Designing an antibody against the head-tail adaptor protein

The target is the head-tail adaptor protein: MARLKEKHLPHRVDIVRLLGEGGEGELWSDPDTERPAYVEQKSRLVVDRRSTSSTSGQEITSTMFVVLLPTDDVQPRSRVTVFKGTPRERTAEVIDSAWFDYNARTPNHVELYLA

The starting antibody Fv, numbered sequentially along each chain: VH: QVQLQESGPGLVAPSQSLSITCTVSGFSLGDSNVNWVRQPPGKGLEWLGMIRHDGGTTYNSALKSRLSISKDNSKSQVFLKMNSLHTDDTARYYCARETPPGLRYWGQGTTVTVSS VL: DIVLTQSPASLSASVGETVTITCRASGNIDDDLAWYQQKQGKSPQLLVYYAYFLADGVPSRFSGSGSGTQYSLKINSLQPDDFGSYYCQHWDYTTTFGGGTKLEIK

Backbone model:
């Protein structure tokens, strides 16, 4: 099955995943460091999928686009640190994530839109 | 929209050095790798080298001793320098933005003629 | 270093025909192969990446196939705009191009 390989992803990101949310609060992962990624500064209107956001369900502007290996599982509200160790280092919340199956135009991958 | 534009000297004498500037817009050089490719008249494409988003470089092994690629992220410029020119270095020189996998965005190219 | 050998070096065909261009690698490249089209006087344009996937805006009459060391680009129902040169490319932190195939109108 055709899927993105680590060598196709030139950047590295750190991810703190939201693992659960409910009446007893939020459960967060330890940092998952140096995940292969493609990171692009890109403005796009996306539907805000964060369940606790004041703009949930509305279109908002995302300023950062991230592509991950198909094996990464990242939910909205998770936190991603891009360009770590550089002057451009930034941590942002995931607004929306989508998992893409193989098709004629793309291998399997994950897309994130960050705040 | 993504754009790349090469600017070079046009005519250069043998044994001199070539400097070409690639000016980009619509993306950040801190996010993307940029490649240099040349094409001699009537011939195929030859990869010269690449500068990564983080500033690291790789080069065509046959040309490495004569090539230098650098960039200035704040000016949105990538630079190609080639020393010790021969007439065989006459070509159209391109810069191209890598959107993995593949070279998705190309400049128009600039022609460099190496002649006395 | 991987060497890519394209065949044929040139090809004449008529509008409406189907053509196939091949690219042979000197070693296994694990589908890390792209195809580019270059119309006369223009910059190259990406057609196919990762051996099989069409770049945005590329018509479905183009297709890539192959595996290991043997890859092909197929163009169904040629259009006038398809004439030009075609290049395969392998990437593995460095890049190599095939020698090209010139597709001419018959």

All structures and outcomes here are computed rather than measured, so read every effect on binding as a prediction.

Q: What happens on changing heavy-chain aspartate 31 to tryptophan, heavy-chain histidine 53 to phenylalanine and light-chain tyrosine 52 to arginine?

A: The candidate ranks better than the start and becomes the running best. Heavy-chain Trp31 gives up a salt bridge to target Arg88, keeps its backbone hydrogen bond to His11, and lies against Val39, Met64 and Phe83. Heavy-chain Phe53 stays on target Pro10 and His11, trading a hydrogen bond for contact with Phe83. Light-chain position 52 remains peripheral. Covering nonpolar surface plausibly helps, though no single mutation can be credited.

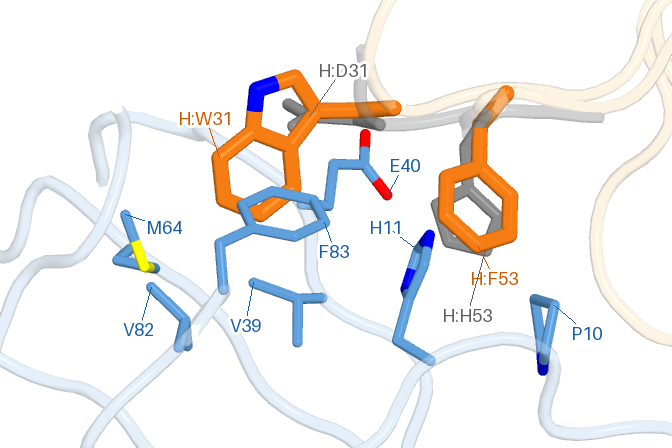
Heavy-chain aspartate 31 to tryptophan and histidine 53 to phenylalanine, with old side chains gray, new ones orange, and target residues, including Pro10, His11 and Phe83, blue. The close-ups each come from a single predicted structure, whose polar contacts are dashed; a bond that most other predictions lack is treated as absent in the text.

Q: How does light-chain aspartate 32 to glutamate fare?

A: It ranks far worse. Light-chain Asp32 forms salt bridges with target Lys5 and Lys7 and a hydrogen bond with His8, whereas the variant cannot be placed reliably. Since the charge is unchanged, side-chain length probably matters here.

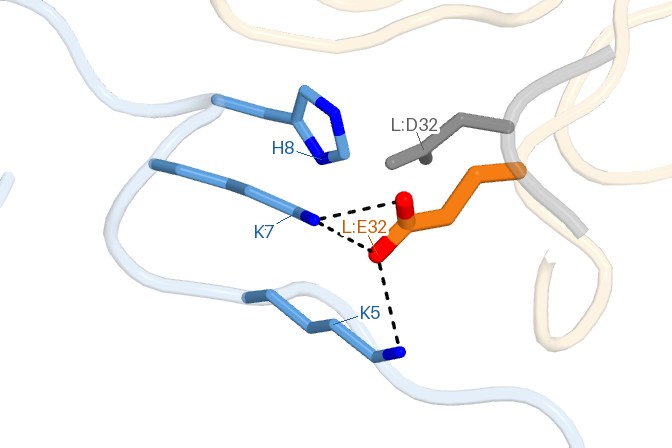
Light-chain aspartate 32 to glutamate, beside target Lys5, Lys7 and His8.

Q: What about light-chain tryptophan 91 to alanine?

A: The calculation strongly disfavors it. The tryptophan rests against target Lys7 and His8, and without it no dependable binding arrangement emerges. A methyl group presumably cannot replace that broad ring.

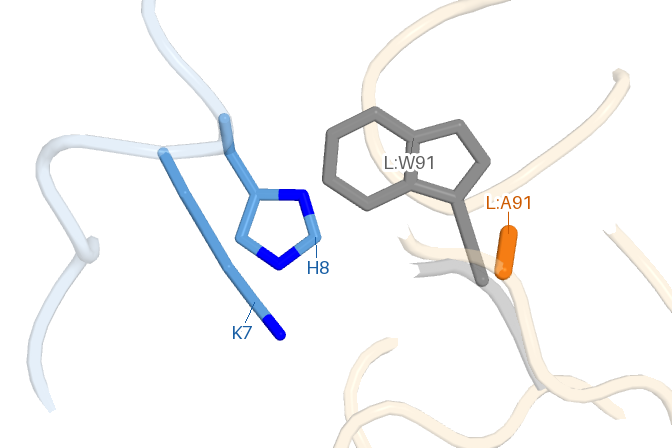
Light-chain tryptophan 91 to alanine, overlaid on the earlier pose with target Lys7 and His8.

Q: What follows from heavy-chain glycine 30 to alanine, heavy-chain tryptophan 31 to serine and light-chain phenylalanine 53 to tyrosine?

A: The candidate ranks worse, and its placement is uncertain. In the running best, heavy-chain Gly30 grazes target Phe83, heavy-chain Trp31 covers the nonpolar patch, and light-chain Phe53 lies along the target loop from Ala104 to Pro107. Losing the tryptophan could explain the result, but so could the added methyl or hydroxyl.

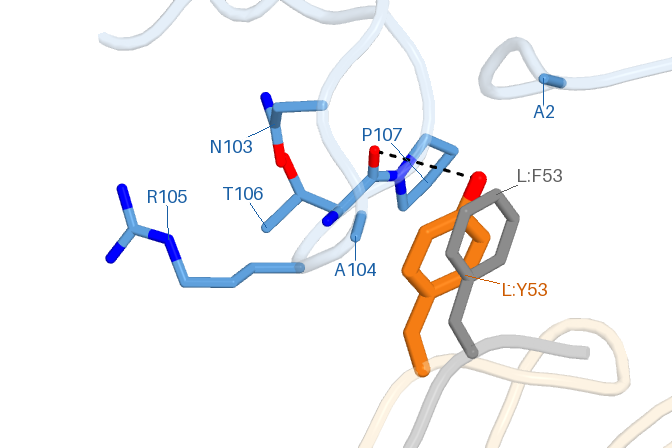
Light-chain phenylalanine 53 to tyrosine, near target Ala2 and Asn103 through Pro107.

Q: And light-chain phenylalanine 53 to aspartate alone?

A: This is predicted to weaken binding greatly. The ring that lay along the target loop is gone, and no reliable complex results. Even with target Arg105 nearby, the site appears to need a broad nonpolar face more than a negative charge.

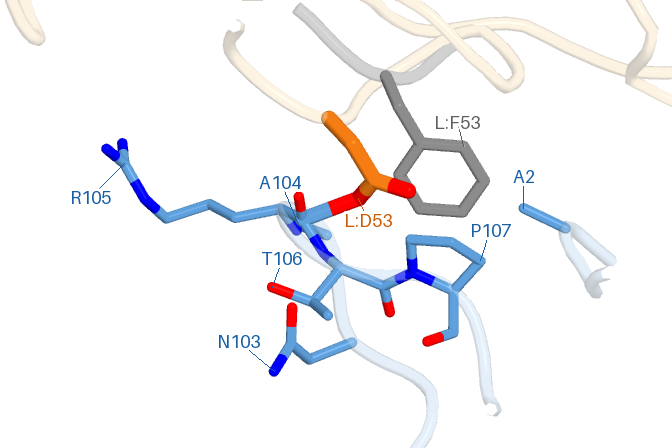
Light-chain phenylalanine 53 to aspartate, near target Ala2 and Asn103 through Pro107.

Q: What does heavy-chain proline 100 to tryptophan do?

A: The modelled interface improves, and the mutation is carried forward. Proline contacts target His8 and Tyr38, while tryptophan keeps Tyr38 and reaches Leu4, Val67 and His109. The larger ring seems to fill a mostly nonpolar site beyond proline's reach.

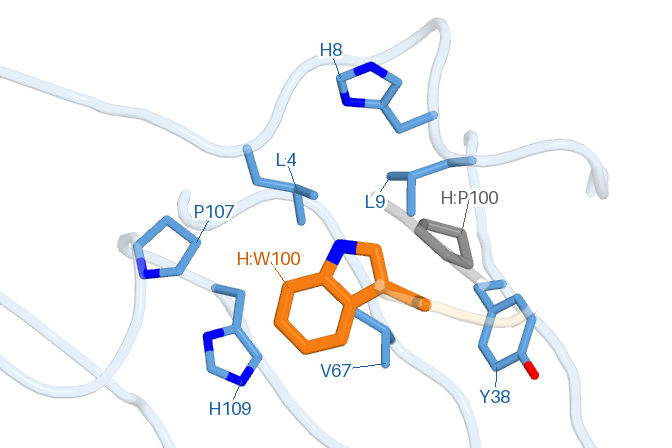
Heavy-chain proline 100 to tryptophan, among target Leu4, His8, Tyr38, Val67 and His109.

Q: How do heavy-chain threonine 99 to proline and light-chain tryptophan 91 to arginine fare together?

A: They rank far worse, with no trustworthy pose. The threonine only brushes target Tyr38, but proline may distort the binder's loop. Arginine replaces the ring on target Lys7 and His8 with a positive charge, probably a poor match for this basic patch.

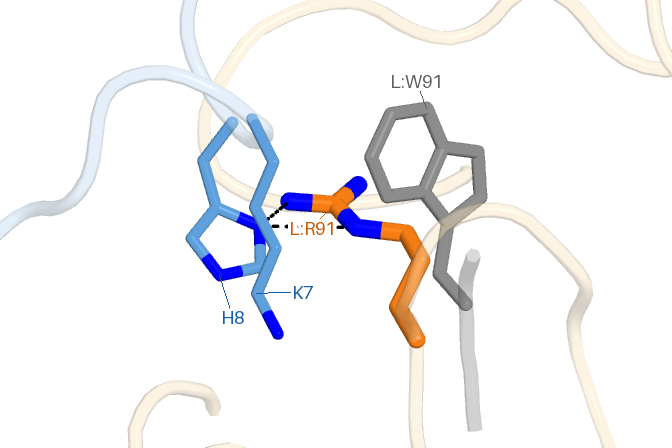
Light-chain tryptophan 91 to arginine, beside target Lys7 and His8.

Q: What comes of heavy-chain phenylalanine 53 to proline with light-chain aspartate 30 to glycine?

A: The pair is strongly disfavored by the calculation, and the antibody sits differently. Heavy-chain Pro53 retains target Pro10 but loses His11 and Phe83. Light-chain Gly30 loses the salt bridge and backbone hydrogen bond to target Lys5. Either loss could drive the shift.

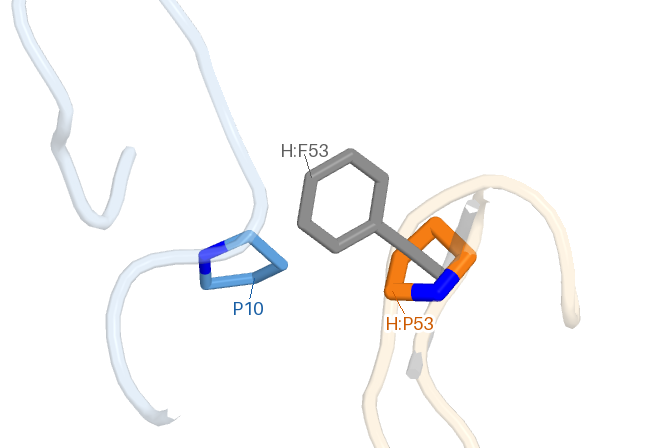
Heavy-chain phenylalanine 53 to proline at target Pro10, with the old binder overlaid on the new pose.

Q: What about light-chain aspartate 30 to threonine and phenylalanine 53 to tryptophan?

A: Binding is predicted to weaken. Threonine hydrogen-bonds to target Lys5 but cannot form the salt bridge. The new tryptophan keeps target Thr106 and Pro107 and adds Tyr102, while losing Ala2, Ala104 and Arg105. Heavy-chain Trp31 also loses some packing. Both lost charge and altered fit may contribute.

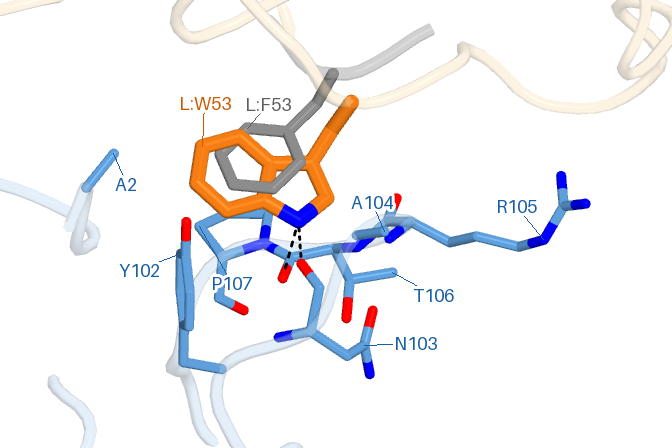
Light-chain phenylalanine 53 to tryptophan, near target Ala2 and Tyr102 through Pro107.

Q: What is the effect of heavy-chain glutamate 98 to methionine with light-chain aspartate 56 to glutamine?

A: The candidate ranks far worse. Before and after, heavy-chain position 98 only skims target Tyr38, and light-chain position 56 makes no lasting contact. Elsewhere, heavy-chain Arg97 gains a hydrogen bond to target Tyr38, while some packing on target Glu40 and Phe83 is lost. These contacts do not explain so large a drop.

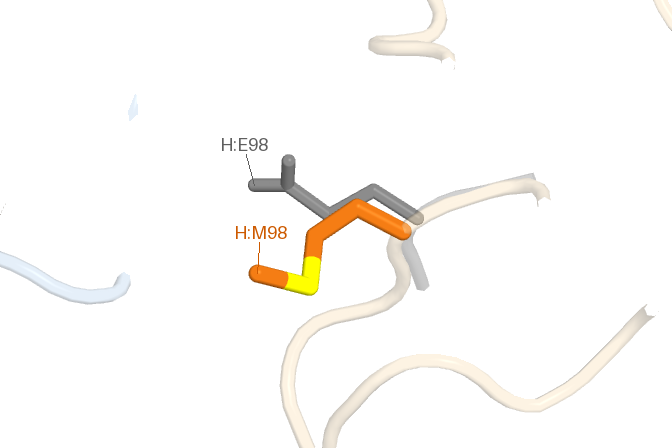
Heavy-chain glutamate 98 to methionine, with no target residue close enough to draw.

Q: How about heavy-chain arginine 52 to glutamine and light-chain tyrosine 49 to phenylalanine?

A: The modelled interface deteriorates. Glutamine loses a glancing contact with target Pro10, while phenylalanine sits on target Pro107 as tyrosine did. The cost may be indirect, since light-chain Asp32 loses its hydrogen bond to target His8 and heavy-chain Trp31 leaves target Glu40 and Met64.

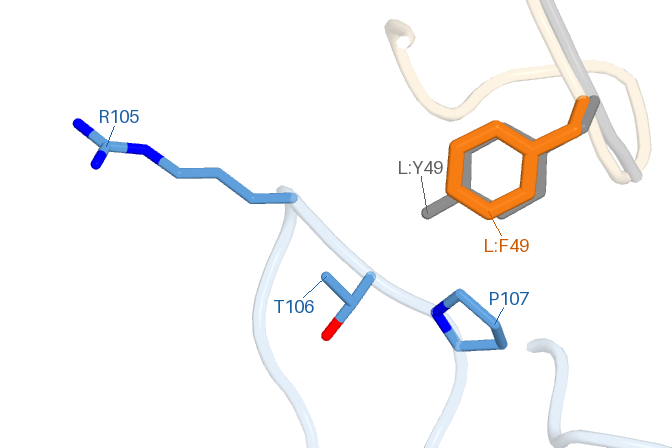
Light-chain tyrosine 49 to phenylalanine, beside target Arg105, Thr106 and Pro107.

Q: What happens with heavy-chain arginine 52 to asparagine and light-chain tyrosine 50 to asparagine?

A: They are predicted to weaken binding sharply. Light-chain Tyr50 contacts target Arg3, Leu4, His8 and Pro107 and hydrogen-bonds to His8, but asparagine scarcely reaches that surface. The heavy-chain mutation again removes a faint contact with target Pro10. The lost packing is a likely contributor, though it is not tested alone.

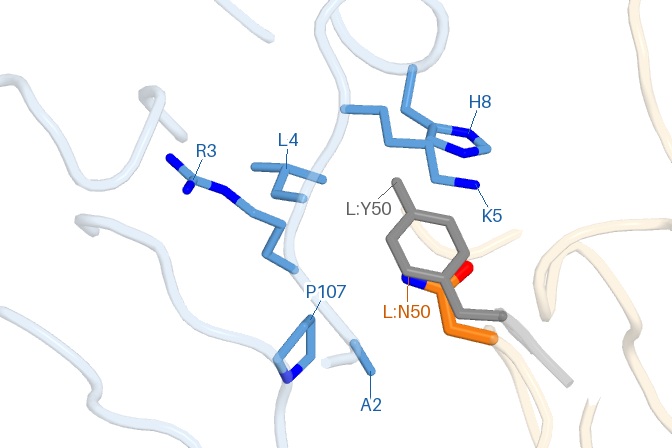
Light-chain tyrosine 50 to asparagine, among target Arg3, Leu4, His8 and Pro107.

Q: What follows from light-chain tyrosine 50 to leucine and leucine 54 to isoleucine?

A: The calculation strongly favors the pair, and both join the running best. Light-chain Leu50 keeps only the packing on target His8. Light-chain Ile54, where leucine had no steady contact, makes backbone hydrogen bonds to target Ala104 and Arg105 and rests against Arg105. Light-chain Tyr49 also regains a hydrogen bond to that arginine's backbone. The starting design had these loop contacts too, so the pair may help the binder settle against the loop rather than supply chemistry unique to isoleucine.

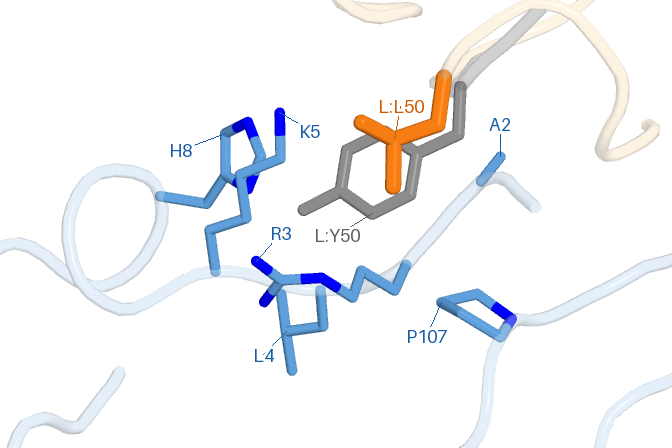
Light-chain tyrosine 50 to leucine, among target Arg3, Leu4, His8 and Pro107.

Q: How do heavy-chain tryptophan 100 to leucine and light-chain tyrosine 49 to aspartate fare?

A: The modelled interface deteriorates greatly. Leucine keeps target Leu4, Tyr38 and Val67 but misses Pro107 and His109. Aspartate loses both the hydrogen bond to target Arg105 and the packing on Pro107. Both replacements appear too short to do the work of the rings.

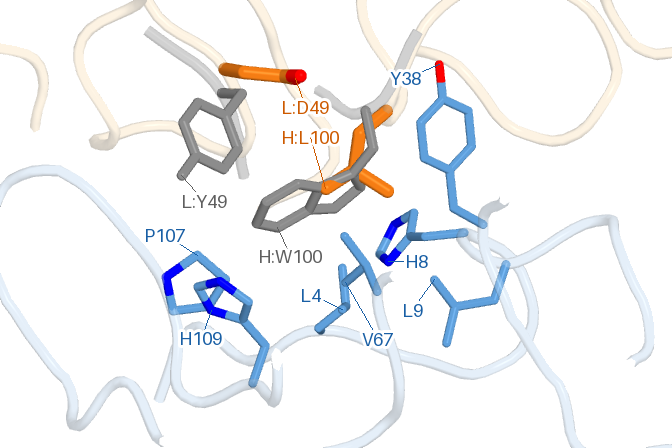
Heavy-chain tryptophan 100 to leucine and light-chain tyrosine 49 to aspartate, with target Leu4, Tyr38, Val67, Pro107 and His109.

Q: What about heavy-chain glycine 30 to glutamine with light-chain tyrosine 93 to glutamate?

A: This candidate ranks worse. Glutamine loses glycine's slight contacts with target Phe83 and Arg88. Light-chain Tyr93 lies against target Lys7, but glutamate forms no steady contact despite its complementary charge. Heavy-chain Trp31 loses packing as well, so the cause may be shared.

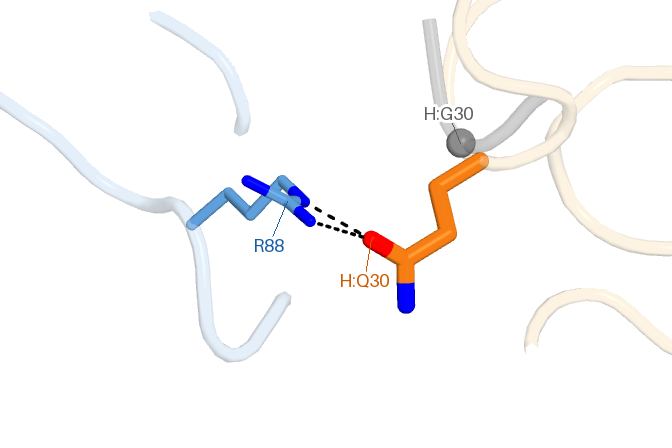
Heavy-chain glycine 30 to glutamine, near target Arg88.

Q: What comes of heavy-chain phenylalanine 27 to leucine, heavy-chain phenylalanine 53 to isoleucine and light-chain tyrosine 49 to isoleucine?

A: Predicted binding is much weaker. Heavy-chain position 27 has no steady target contact either way. Heavy-chain Ile53 keeps target Pro10 and His11 but loses Phe83, and light-chain Ile49 loses target Arg105 and Pro107. New heavy-chain packing on target His8, His11 and Tyr38 apparently fails to compensate.

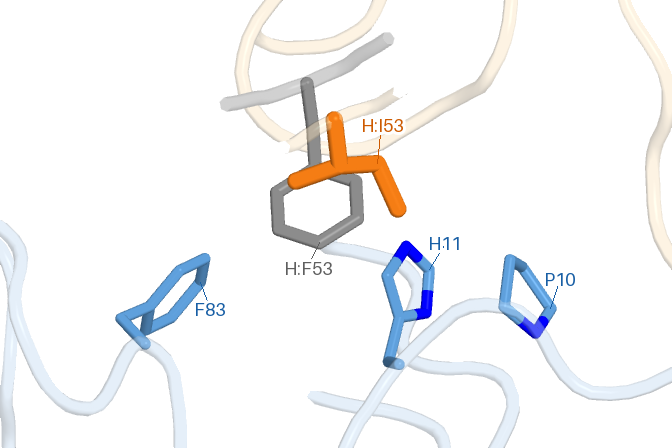
Heavy-chain phenylalanine 53 to isoleucine, beside target Pro10, His11 and Phe83.

Q: What do light-chain aspartate 30 to asparagine and tyrosine 93 to phenylalanine do?

A: They are disfavored by the calculation. Asparagine keeps the backbone hydrogen bond to target Lys5 but loses the salt bridge, and phenylalanine no longer holds against target Lys7. With shapes nearly preserved, the charge, the hydroxyl or both seem to matter.

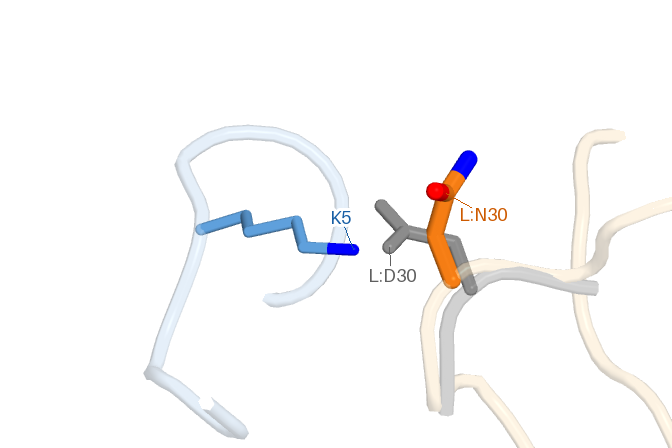
Light-chain aspartate 30 to asparagine, beside target Lys5.

Q: What happens with heavy-chain phenylalanine 27 to leucine, heavy-chain serine 28 to arginine and light-chain phenylalanine 53 to leucine?

A: The candidate ranks far worse. Heavy-chain Arg28 hydrogen-bonds to target Gln41, which serine only grazed, but brings a positive charge close to target Arg88. Light-chain Leu53 touches the same residues as phenylalanine, and heavy-chain Leu27 stays off the interface. Repulsion is a plausible cause, although either lost ring could matter too.

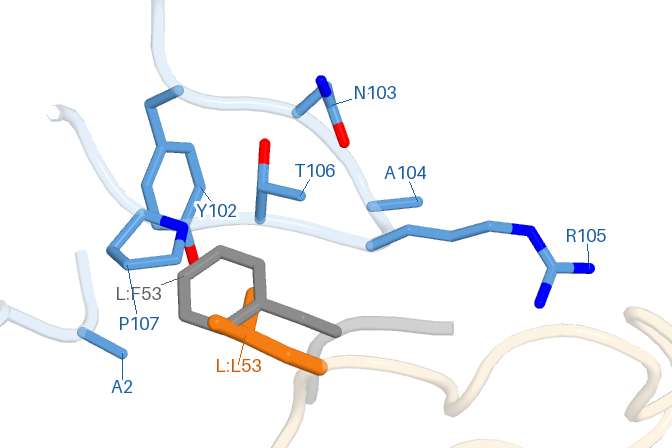
Light-chain phenylalanine 53 to leucine, near target Ala2 and Tyr102 through Pro107.

The overall best design carries heavy-chain Trp31, Phe53 and Trp100 with light-chain Leu50, Arg52 and Ile54. It ranks far better than the start, and its interface is predicted with confidence.

Its sequence is: VH: QVQLQESGPGLVAPSQSLSITCTVSGFSLGWSNVNWVRQPPGKGLEWLGMIRFDGGTTYNSALKSRLSISKDNSKSQVFLKMNSLHTDDTARYYCARETWPGLRYWGQGTTVTVSS VL: DIVLTQSPASLSASVGETVTITCRASGNIDDDLAWYQQKQGKSPQLLVYLARFIADGVPSRFSGSGSGTQYSLKINSLQPDDFGSYYCQHWDYTTTFGGGTKLEIK

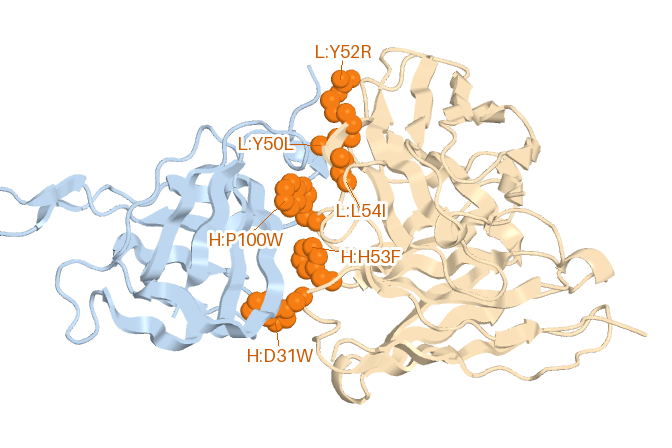
The whole final complex, with the target pale blue, the binder pale orange and side chains that differ from the start as orange spheres.

Against this target, the predictions favor large aromatic side chains on the heavy chain. Its Trp31 covers target Val39, Met64 and Phe83, its Phe53 meets target Pro10, His11 and Phe83, and its Trp100 reaches target Leu4, Tyr38, Val67 and His109. Only the gain at position 100 is shown in isolation.

On the light chain, they favor aspartates at 30 and 32 facing the basic patch of target Lys5 and Lys7. Light-chain Asp92, never varied, adds a salt bridge, while light-chain Trp91 and Tyr93 pack against target Lys7. The target loop from Tyr102 to Pro107 suits light-chain Tyr49 and Phe53, supported by backbone hydrogen bonds, and light-chain Leu50 and Ile54 are favored as a pair.

The predictions argue against shrinking the favored rings or replacing them with charges, lengthening light-chain Asp32, and probably neutralizing light-chain Asp30 or placing a positive charge near target Arg88. They also advise care with heavy-chain Glu98 and light-chain Asp56, whose joint replacement is strongly disfavored despite little direct contact.